Biochemist: The target is a cupin from Actinomycetota, possibly just one domain of it: MAGVEARSFDTPDETRTPDKTKIDVVRMGTTSAARFAFEPGWKWSECIKPVAGTESCQSRHVGVAESGRMHIVHEDGTEQEIGPGQAYVIEPGHDAWVVGDEGFVGFEFESRAAEEYAKDGHVREALERRRNLAWIPA

The starting antibody Fv, numbered sequentially along each chain, is: VH: EVQLQESGAELVRPGTSVKMSCKAAGYTFTDYAIGWVKQRPGHGLEWIGDIYPGHDYINYNEKFKGKATLTADTSSSTAYMQLSSLTSEDSALYYCARIDYTNGKYKAYWGQGTLVTVSA VL: DIVMTQSPASLSASVGETVTITCRASENVGNKLTWYQQKQGKSPQLLVYNAANLAEGVPSRFSGSGSGTQFSLKINSLQPEDFGSYYCQHFYGKPRTFGTGTKLEIK

Predicted complex (target, then binder):
């Protein structure tokens, strides 16, 4: 694996299009990233739930919002709206919707959401546990 | 310019229901939540719940489940709260508030309140 | 439920004095705490959001501080228009409970 690898989301390895959703996935060795684009009117429990088959989104999301507004509600009772320039972590057990007439665009890294939102359900065992550090002092 | 016009005072009997309204103006109704708060003399402020017009989502305080029902009509930019099976404990001033969550904030614009009096 | 306890419950102070009102949460609420002022016969008005940020139009003599379980609202150089009731509220989770309230009387 090269010491530097960069990929464009305009030439993705995969594109997935659940209802009101476009996900462009790039892979860089064992690392993946995805661009999520959600149209106005998008709500996870309406657009993704039929494909995901769970009562709430069970994916952990780590990313940054580029544009639009997304309101997130979590089963633990917390909630927050995210918008441009915000980094975010969204733990499993949530619902979400786009607010307003502008679509939402976010970039996520090492997220399994792209796989769980995908129609074809192509299975990856791919996320190896991080190698265990076994340090032996001199 | 943000305005919340709440419906007028209500004098009602125990065991009945009452439905109050909160008409929003000066902003896009579906962009913000509407919260409801109860105030009784000597009991402070109690959060009843939040409704997210156009997004099919409502938070209730468990204390008010079965007592309060929140609805919204996006075509008229109006939120509603219905209180059922009224008792004297429901006599209070009820506020609606527009809640702004943008960028991790919590900012509220409050209406003037609707006084509900439950009297035999 | 997260219980929000304010102290003192009531407070008398003279114009020009500095006062501090406290709010304690029974659980960690981070910085998701809001302060309101309610003048006699009026609806609550936002003073401070996210523990320390002044709302638009609020005089700089008001300041908020704290995080986690301990929060304070400080009013420097009290003015006659500052009397009324003060409430804290958290947004950490559900239910979004209010503090017990502090009545500020000017005398």

Structural biologist: All the structures and binding outcomes here are computational estimates, and none has been measured.

Biochemist: The first design combines heavy Y101L with light K94I and R96L. Is that a predicted gain or loss for binding?

Structural biologist: Seemingly a large loss. In the starting design, our baseline, heavy Y101 in CDR-H3 rests against target H71 and E79. In CDR-L3, light K94 touches target G77 and light R96 forms a salt bridge with E79. With all three made aliphatic, the model finds no reliable pose. Removing two positive charges near a glutamate may hurt, but so may losing the ring.

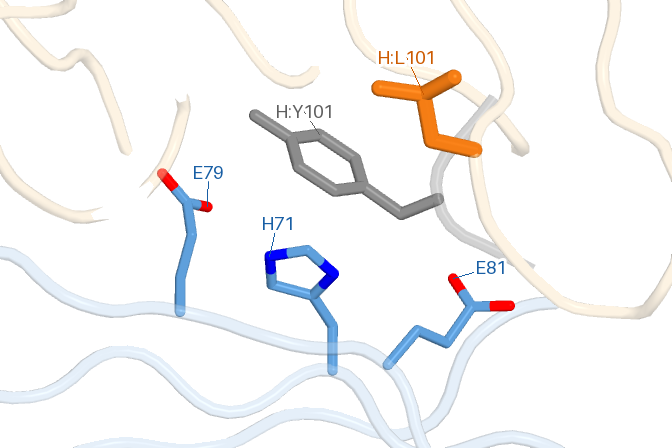
Heavy Y101L laid onto the baseline pose near target H71, E79 and E81, with the old side chain gray, the new one orange and target residues blue. Here and below, any dashes link polar atoms that lie close in one sampled model; the text goes by what most predictions agree on, which may be fewer bonds.

Biochemist: How would you classify heavy Y57K: affinity-enhancing, affinity-reducing or neutral?

Structural biologist: Strongly affinity-reducing, by prediction. Heavy Y57, in CDR-H2, lies against target V73 and W97, and with lysine the antibody cannot be placed with confidence. I infer that this hydrophobic patch suits a flat ring better than a flexible, charged chain.

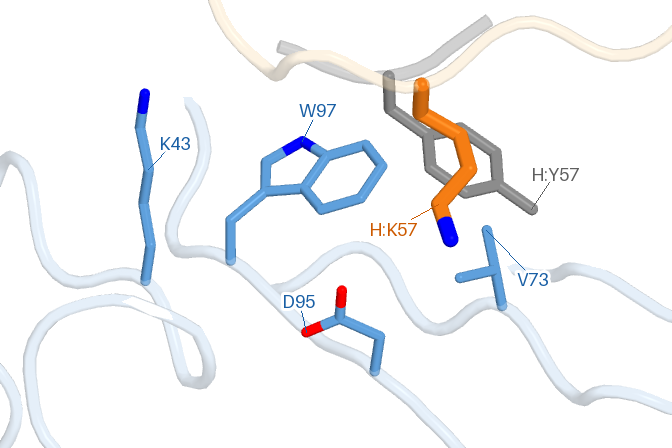
Heavy Y57K with target K43, V73, D95 and W97.

Biochemist: What does heavy N103G, together with light K32R and Y92F, do to affinity?

Structural biologist: It is predicted to reduce it sharply. In the baseline, light K32 in CDR-L1 hydrogen-bonds to target Q80. Heavy N103 only grazes target E81 and Q86, as light Y92 does G77 and T78. The new design has no dependable pose. The light mutations look conservative, and glycine could loosen CDR-H3, but I can't separate their effects.

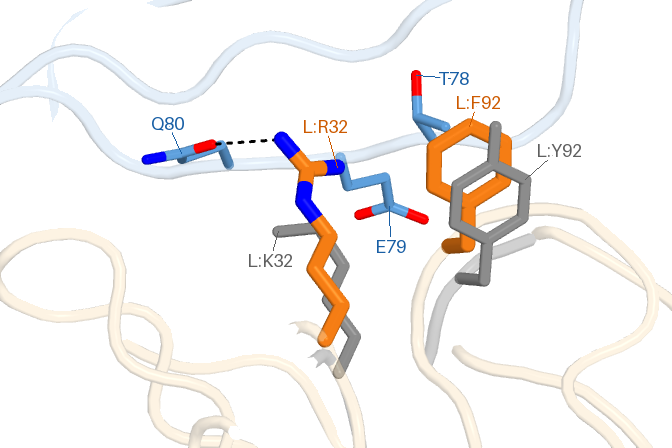
Light K32R and Y92F with target T78, E79 and Q80.

Biochemist: Does heavy Y57H lose or gain affinity relative to the baseline?

Structural biologist: It gains predicted affinity and becomes the new baseline. Histidine keeps the tyrosine's contacts with target V73 and W97, and also touches and hydrogen-bonds to E79. Meanwhile heavy Y52 gives up its hydrogen bond to E79, and heavy D31 gains one to the backbone of target G100. Histidine probably suits this spot because it offers a ring to the hydrophobic patch, which lysine cannot, and a ring nitrogen to the neighboring carboxylate.

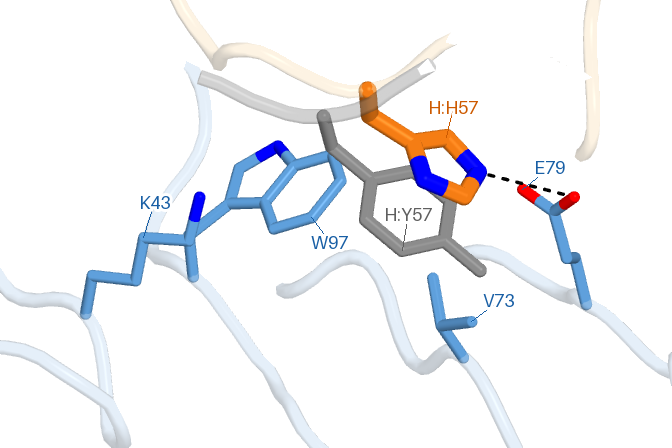
Heavy Y57H with target K43, V73, E79 and W97.

Biochemist: Take heavy D31E and Y52L with light R96K. A gain or a loss, in your view?

Structural biologist: A large loss, the model suggests. Heavy D31, in CDR-H1, has a salt bridge to target R69, a contact with V99 and that bond to G100. Heavy Y52 sits against target H71 and W97, and light R96 pairs with E79. No convincing pose emerges after the mutations. Both charges are preserved, so altered reach or the missing aromatic ring could be responsible.

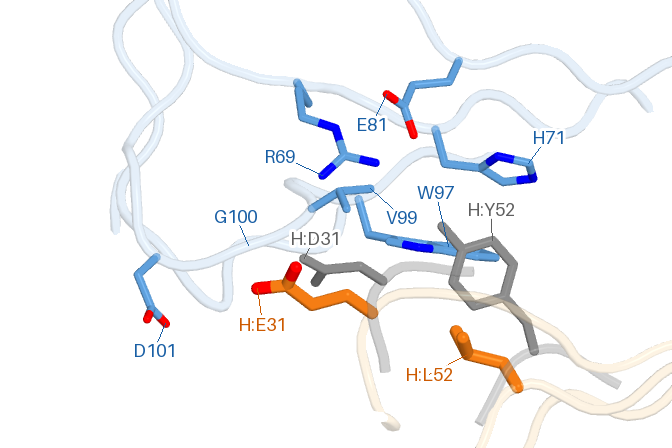
Heavy D31E and Y52L laid onto the baseline pose, near target R69, H71, W97, V99 and G100.

Biochemist: Where do heavy A33S and T102S plus light G93N fall: enhancing, reducing or neutral?

Structural biologist: Affinity-enhancing in the prediction, and all three carry forward into the baseline. Heavy T102 only brushes target E81, whereas serine sits against it and makes a hydrogen bond. Light G93 skims target G77 and T78, whereas asparagine has a side chain to settle against them. Heavy position 33 makes no consistent contact either way.

Elsewhere, heavy Y32 gains a hydrogen bond to target R69, heavy N103 comes against Q86, and light K94 bonds to G77, backbone to backbone. Heavy Y101 leaves H71 and E79, and light R96 loses its salt bridge. The interface seems to reseat, and no single mutation can take the credit.

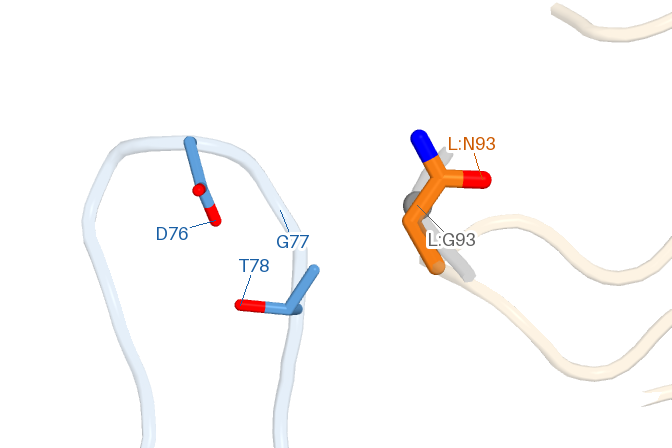
Light G93N with target D76, G77 and T78.

Biochemist: What does light K32A do to affinity?

Structural biologist: It greatly reduces it in the model. By this point light K32 has no persistent target contact, and the alanine has none either. The one contact lost is between heavy N103 and target Q86. The lysine may support CDR-H3 indirectly, but the contacts don't explain so large a drop.

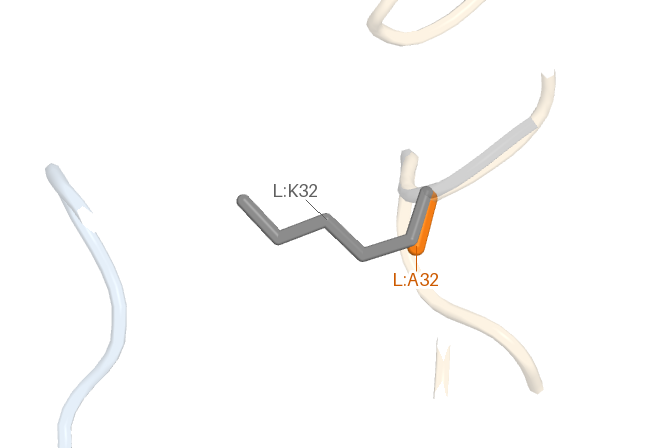
Light K32A, with the baseline antibody laid onto the new pose and no target residue close enough to draw.

Biochemist: Does heavy D31G lose or gain affinity against the baseline?

Structural biologist: It loses a great deal of predicted affinity. The aspartate lies against target V99 and hydrogen-bonds to the backbone of G100; with glycine, no trustworthy pose is found. Glycine has no side chain and makes a loop more flexible, so it probably removes an anchor on this target loop.

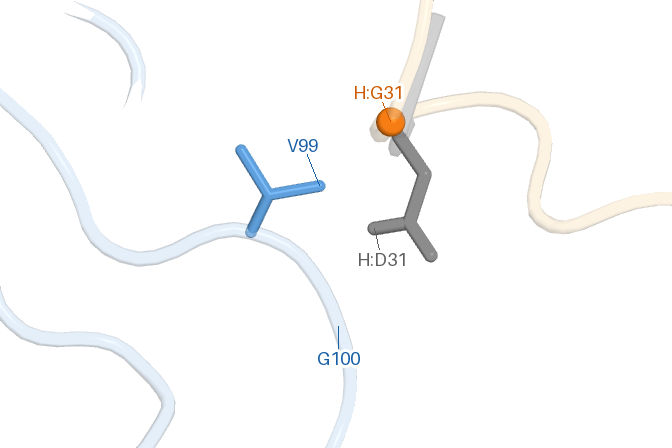
Heavy D31G laid onto the baseline pose beside target V99 and G100.

Biochemist: Is light Y92H a gain or a loss for binding?

Structural biologist: Seemingly neither; it's a wash in the model, so the tyrosine stays. Light Y92 leans on target T78, and the smaller histidine hardly reaches it. That suggests the contact contributes little.

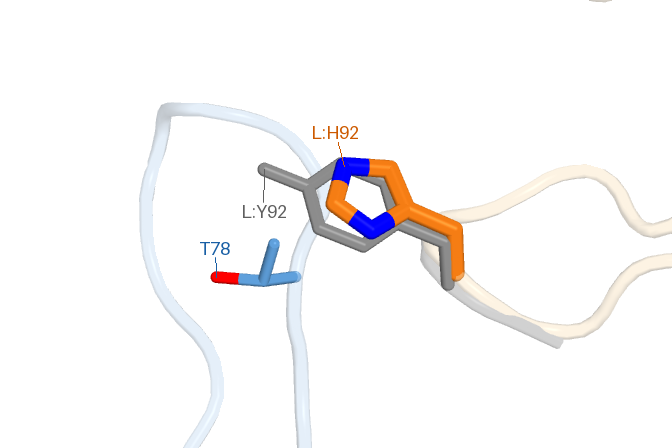
Light Y92H beside target T78.

Biochemist: How would you classify heavy Y32S, Y52H and H55R together?

Structural biologist: As strongly affinity-reducing, computationally. Heavy Y32 hydrogen-bonds to target R69, and heavy Y52 covers H71 and W97. Heavy H55 also touches W97 and has a backbone hydrogen bond to target K43. The mutated antibody has no well-defined pose. Serine may be too short for R69, and both rings against W97 change at once, so there are several suspects.

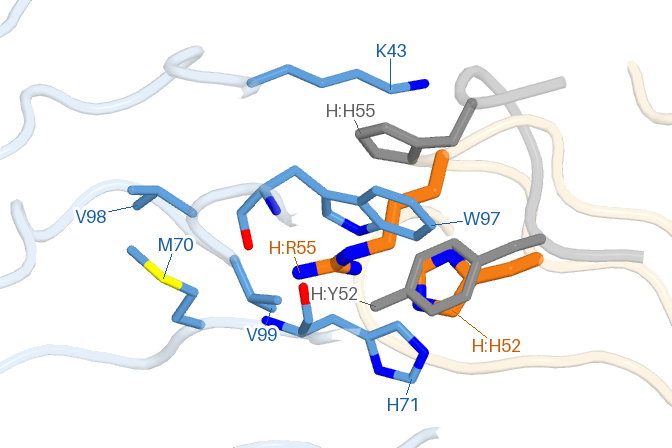
Heavy H55R and Y52H laid onto the baseline pose, near target K43, H71, W97 and V99.

Biochemist: What happens to affinity with heavy D31P, N59H and Y101L?

Structural biologist: It is expected to fall steeply. In the baseline, heavy D31 holds target V99 and G100, heavy N59 in CDR-H2 hydrogen-bonds to E79, and heavy Y101 now rests on Q80. The model can't settle on a pose for the mutant. Proline lacks the carboxylate, as glycine does, which could be enough, though the other mutations may contribute.

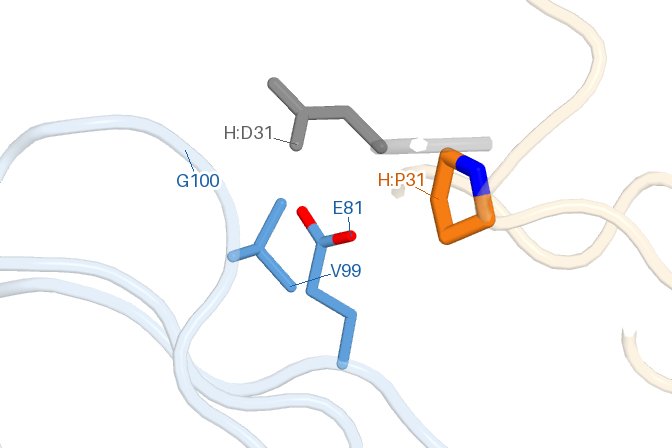
Heavy D31P with target E81, V99 and G100.

Biochemist: Does heavy H55W lose or gain affinity?

Structural biologist: It loses predicted affinity, by a wide margin. Tryptophan keeps the histidine's contact with target W97 and the backbone hydrogen bond to K43, and adds packing against target G41 and K43. The bulkier ring may fit awkwardly, but the contacts don't account for the result. Touching more of the target doesn't guarantee a better design.

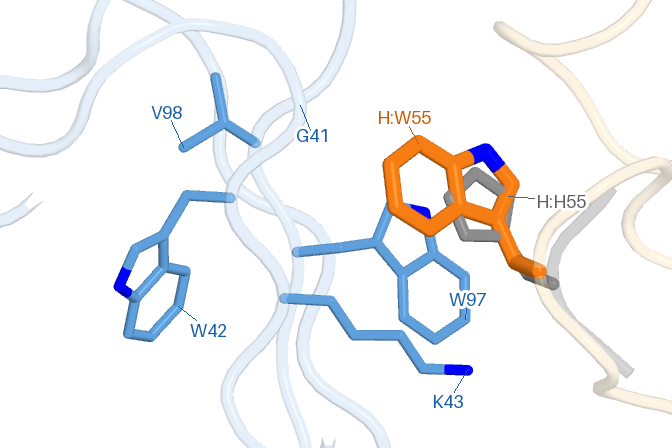
Heavy H55W with target G41, W42, K43 and W97.

Biochemist: Are heavy Y52P, H57N and G104L together a gain or a loss?

Structural biologist: Apparently a large loss, as computed. Heavy Y52 and H57 both lie against target W97, with Y52 also on H71, and H57 on V73 and bonded to E79. Heavy G104 just skims target Q86. No credible pose remains. Stripping two rings from the W97 patch is a plausible cause, although proline could also distort CDR-H2 and leucine could crowd CDR-H3.

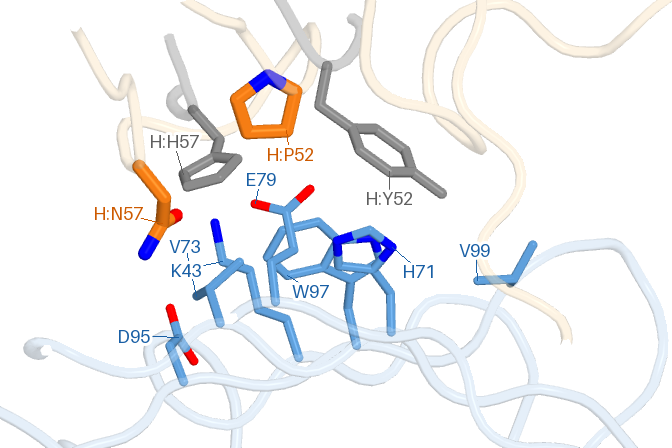
Heavy H57N and Y52P with target H71, V73, E79 and W97.

Biochemist: Would you call heavy S102A enhancing, reducing or neutral?

Structural biologist: Neutral, by prediction, and the baseline keeps its serine. Alanine still sits against target E81 but cannot make the hydroxyl's hydrogen bond. So that bond looks dispensable, and probably isn't what drives the earlier gain. A small side chain seems to be enough.

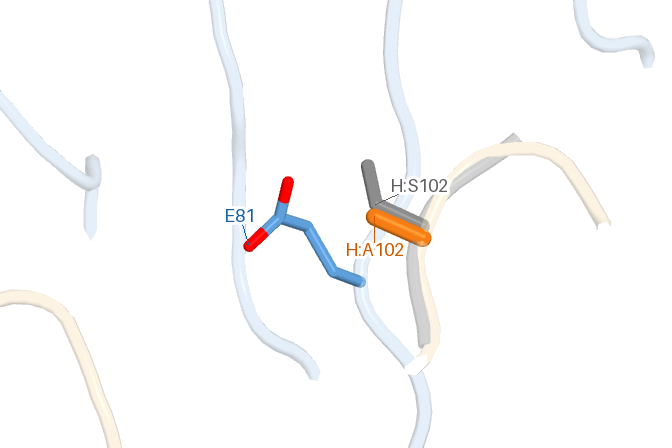
Heavy S102A beside target E81.

Biochemist: What does heavy Y101R do to affinity?

Structural biologist: It reduces it in the model, plainly though not drastically. The tyrosine lies against target Q80, while arginine only grazes E81, with no salt bridge. Heavy S102 gains a hydrogen bond to target R69 but loses its packing with E81. Light N93 leaves target T78, light K94 loses its backbone bond to G77, and heavy D50 ends up near the like-charged target E79. I infer that the tyrosine helps keep both chains seated.

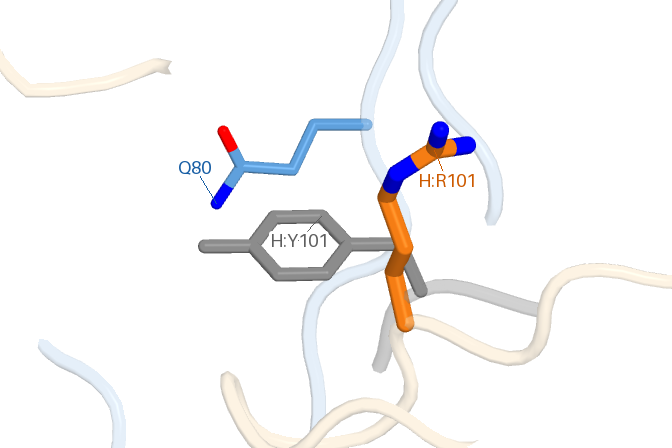
Heavy Y101R beside target Q80.

Biochemist: With heavy Y32G and Y101F plus light N93S, is affinity lost or gained?

Structural biologist: Much is lost, according to the prediction. The baseline residues are heavy Y32 bonded to target R69, heavy Y101 against Q80, and light N93 against G77 and T78. Once they change, the pose is too uncertain to read. Phenylalanine keeps the ring at 101, but with two other side chains shortened, this can't tell us whether its hydroxyl matters.

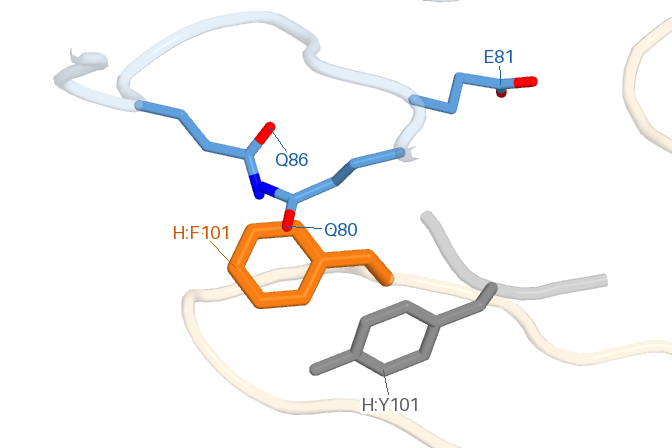
Heavy Y101F with target Q80, E81 and Q86.

Biochemist: Which design is best overall?

Structural biologist: The one carrying heavy A33S, Y57H and T102S with light G93N. Its predicted binding is far better than the starting design's, though the modelled interface is only moderately certain.

Its sequence is: VH: EVQLQESGAELVRPGTSVKMSCKAAGYTFTDYSIGWVKQRPGHGLEWIGDIYPGHDHINYNEKFKGKATLTADTSSSTAYMQLSSLTSEDSALYYCARIDYSNGKYKAYWGQGTLVTVSA VL: DIVMTQSPASLSASVGETVTITCRASENVGNKLTWYQQKQGKSPQLLVYNAANLAEGVPSRFSGSGSGTQFSLKINSLQPEDFGSYYCQHFYNKPRTFGTGTKLEIK

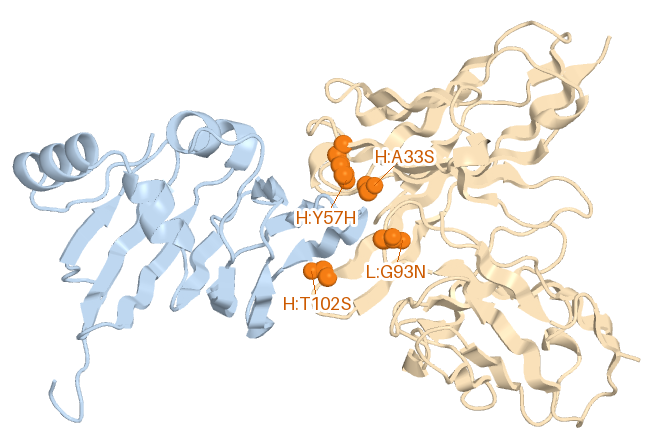
The whole final complex, with the target pale blue, the antibody pale orange and side chains that differ from the start as orange spheres.

Biochemist: So what does this target want from a binder?

Structural biologist: The predictions favor aromatic rings around target W97, H71 and V73: tyrosine at heavy 52 and histidines at heavy 55 and 57, though position 52 is never changed alone. Target E79 takes polar partners, with hydrogen bonds from heavy H57 and N59 and a salt bridge from light K94. Heavy D31 appears to anchor the target loop at V99 and G100, while heavy Y32 bonds to R69.

Along target G77 to E81, the models favor tyrosine at heavy 101 and a small residue at heavy 102, with light N93 against G77 and T78. Light 92 accepts tyrosine or histidine.

They disfavor lysine at heavy 57, arginine at heavy 101, tryptophan at heavy 55 and glycine at heavy 31. They also favor keeping light K32, even though it has no steady hold on the target.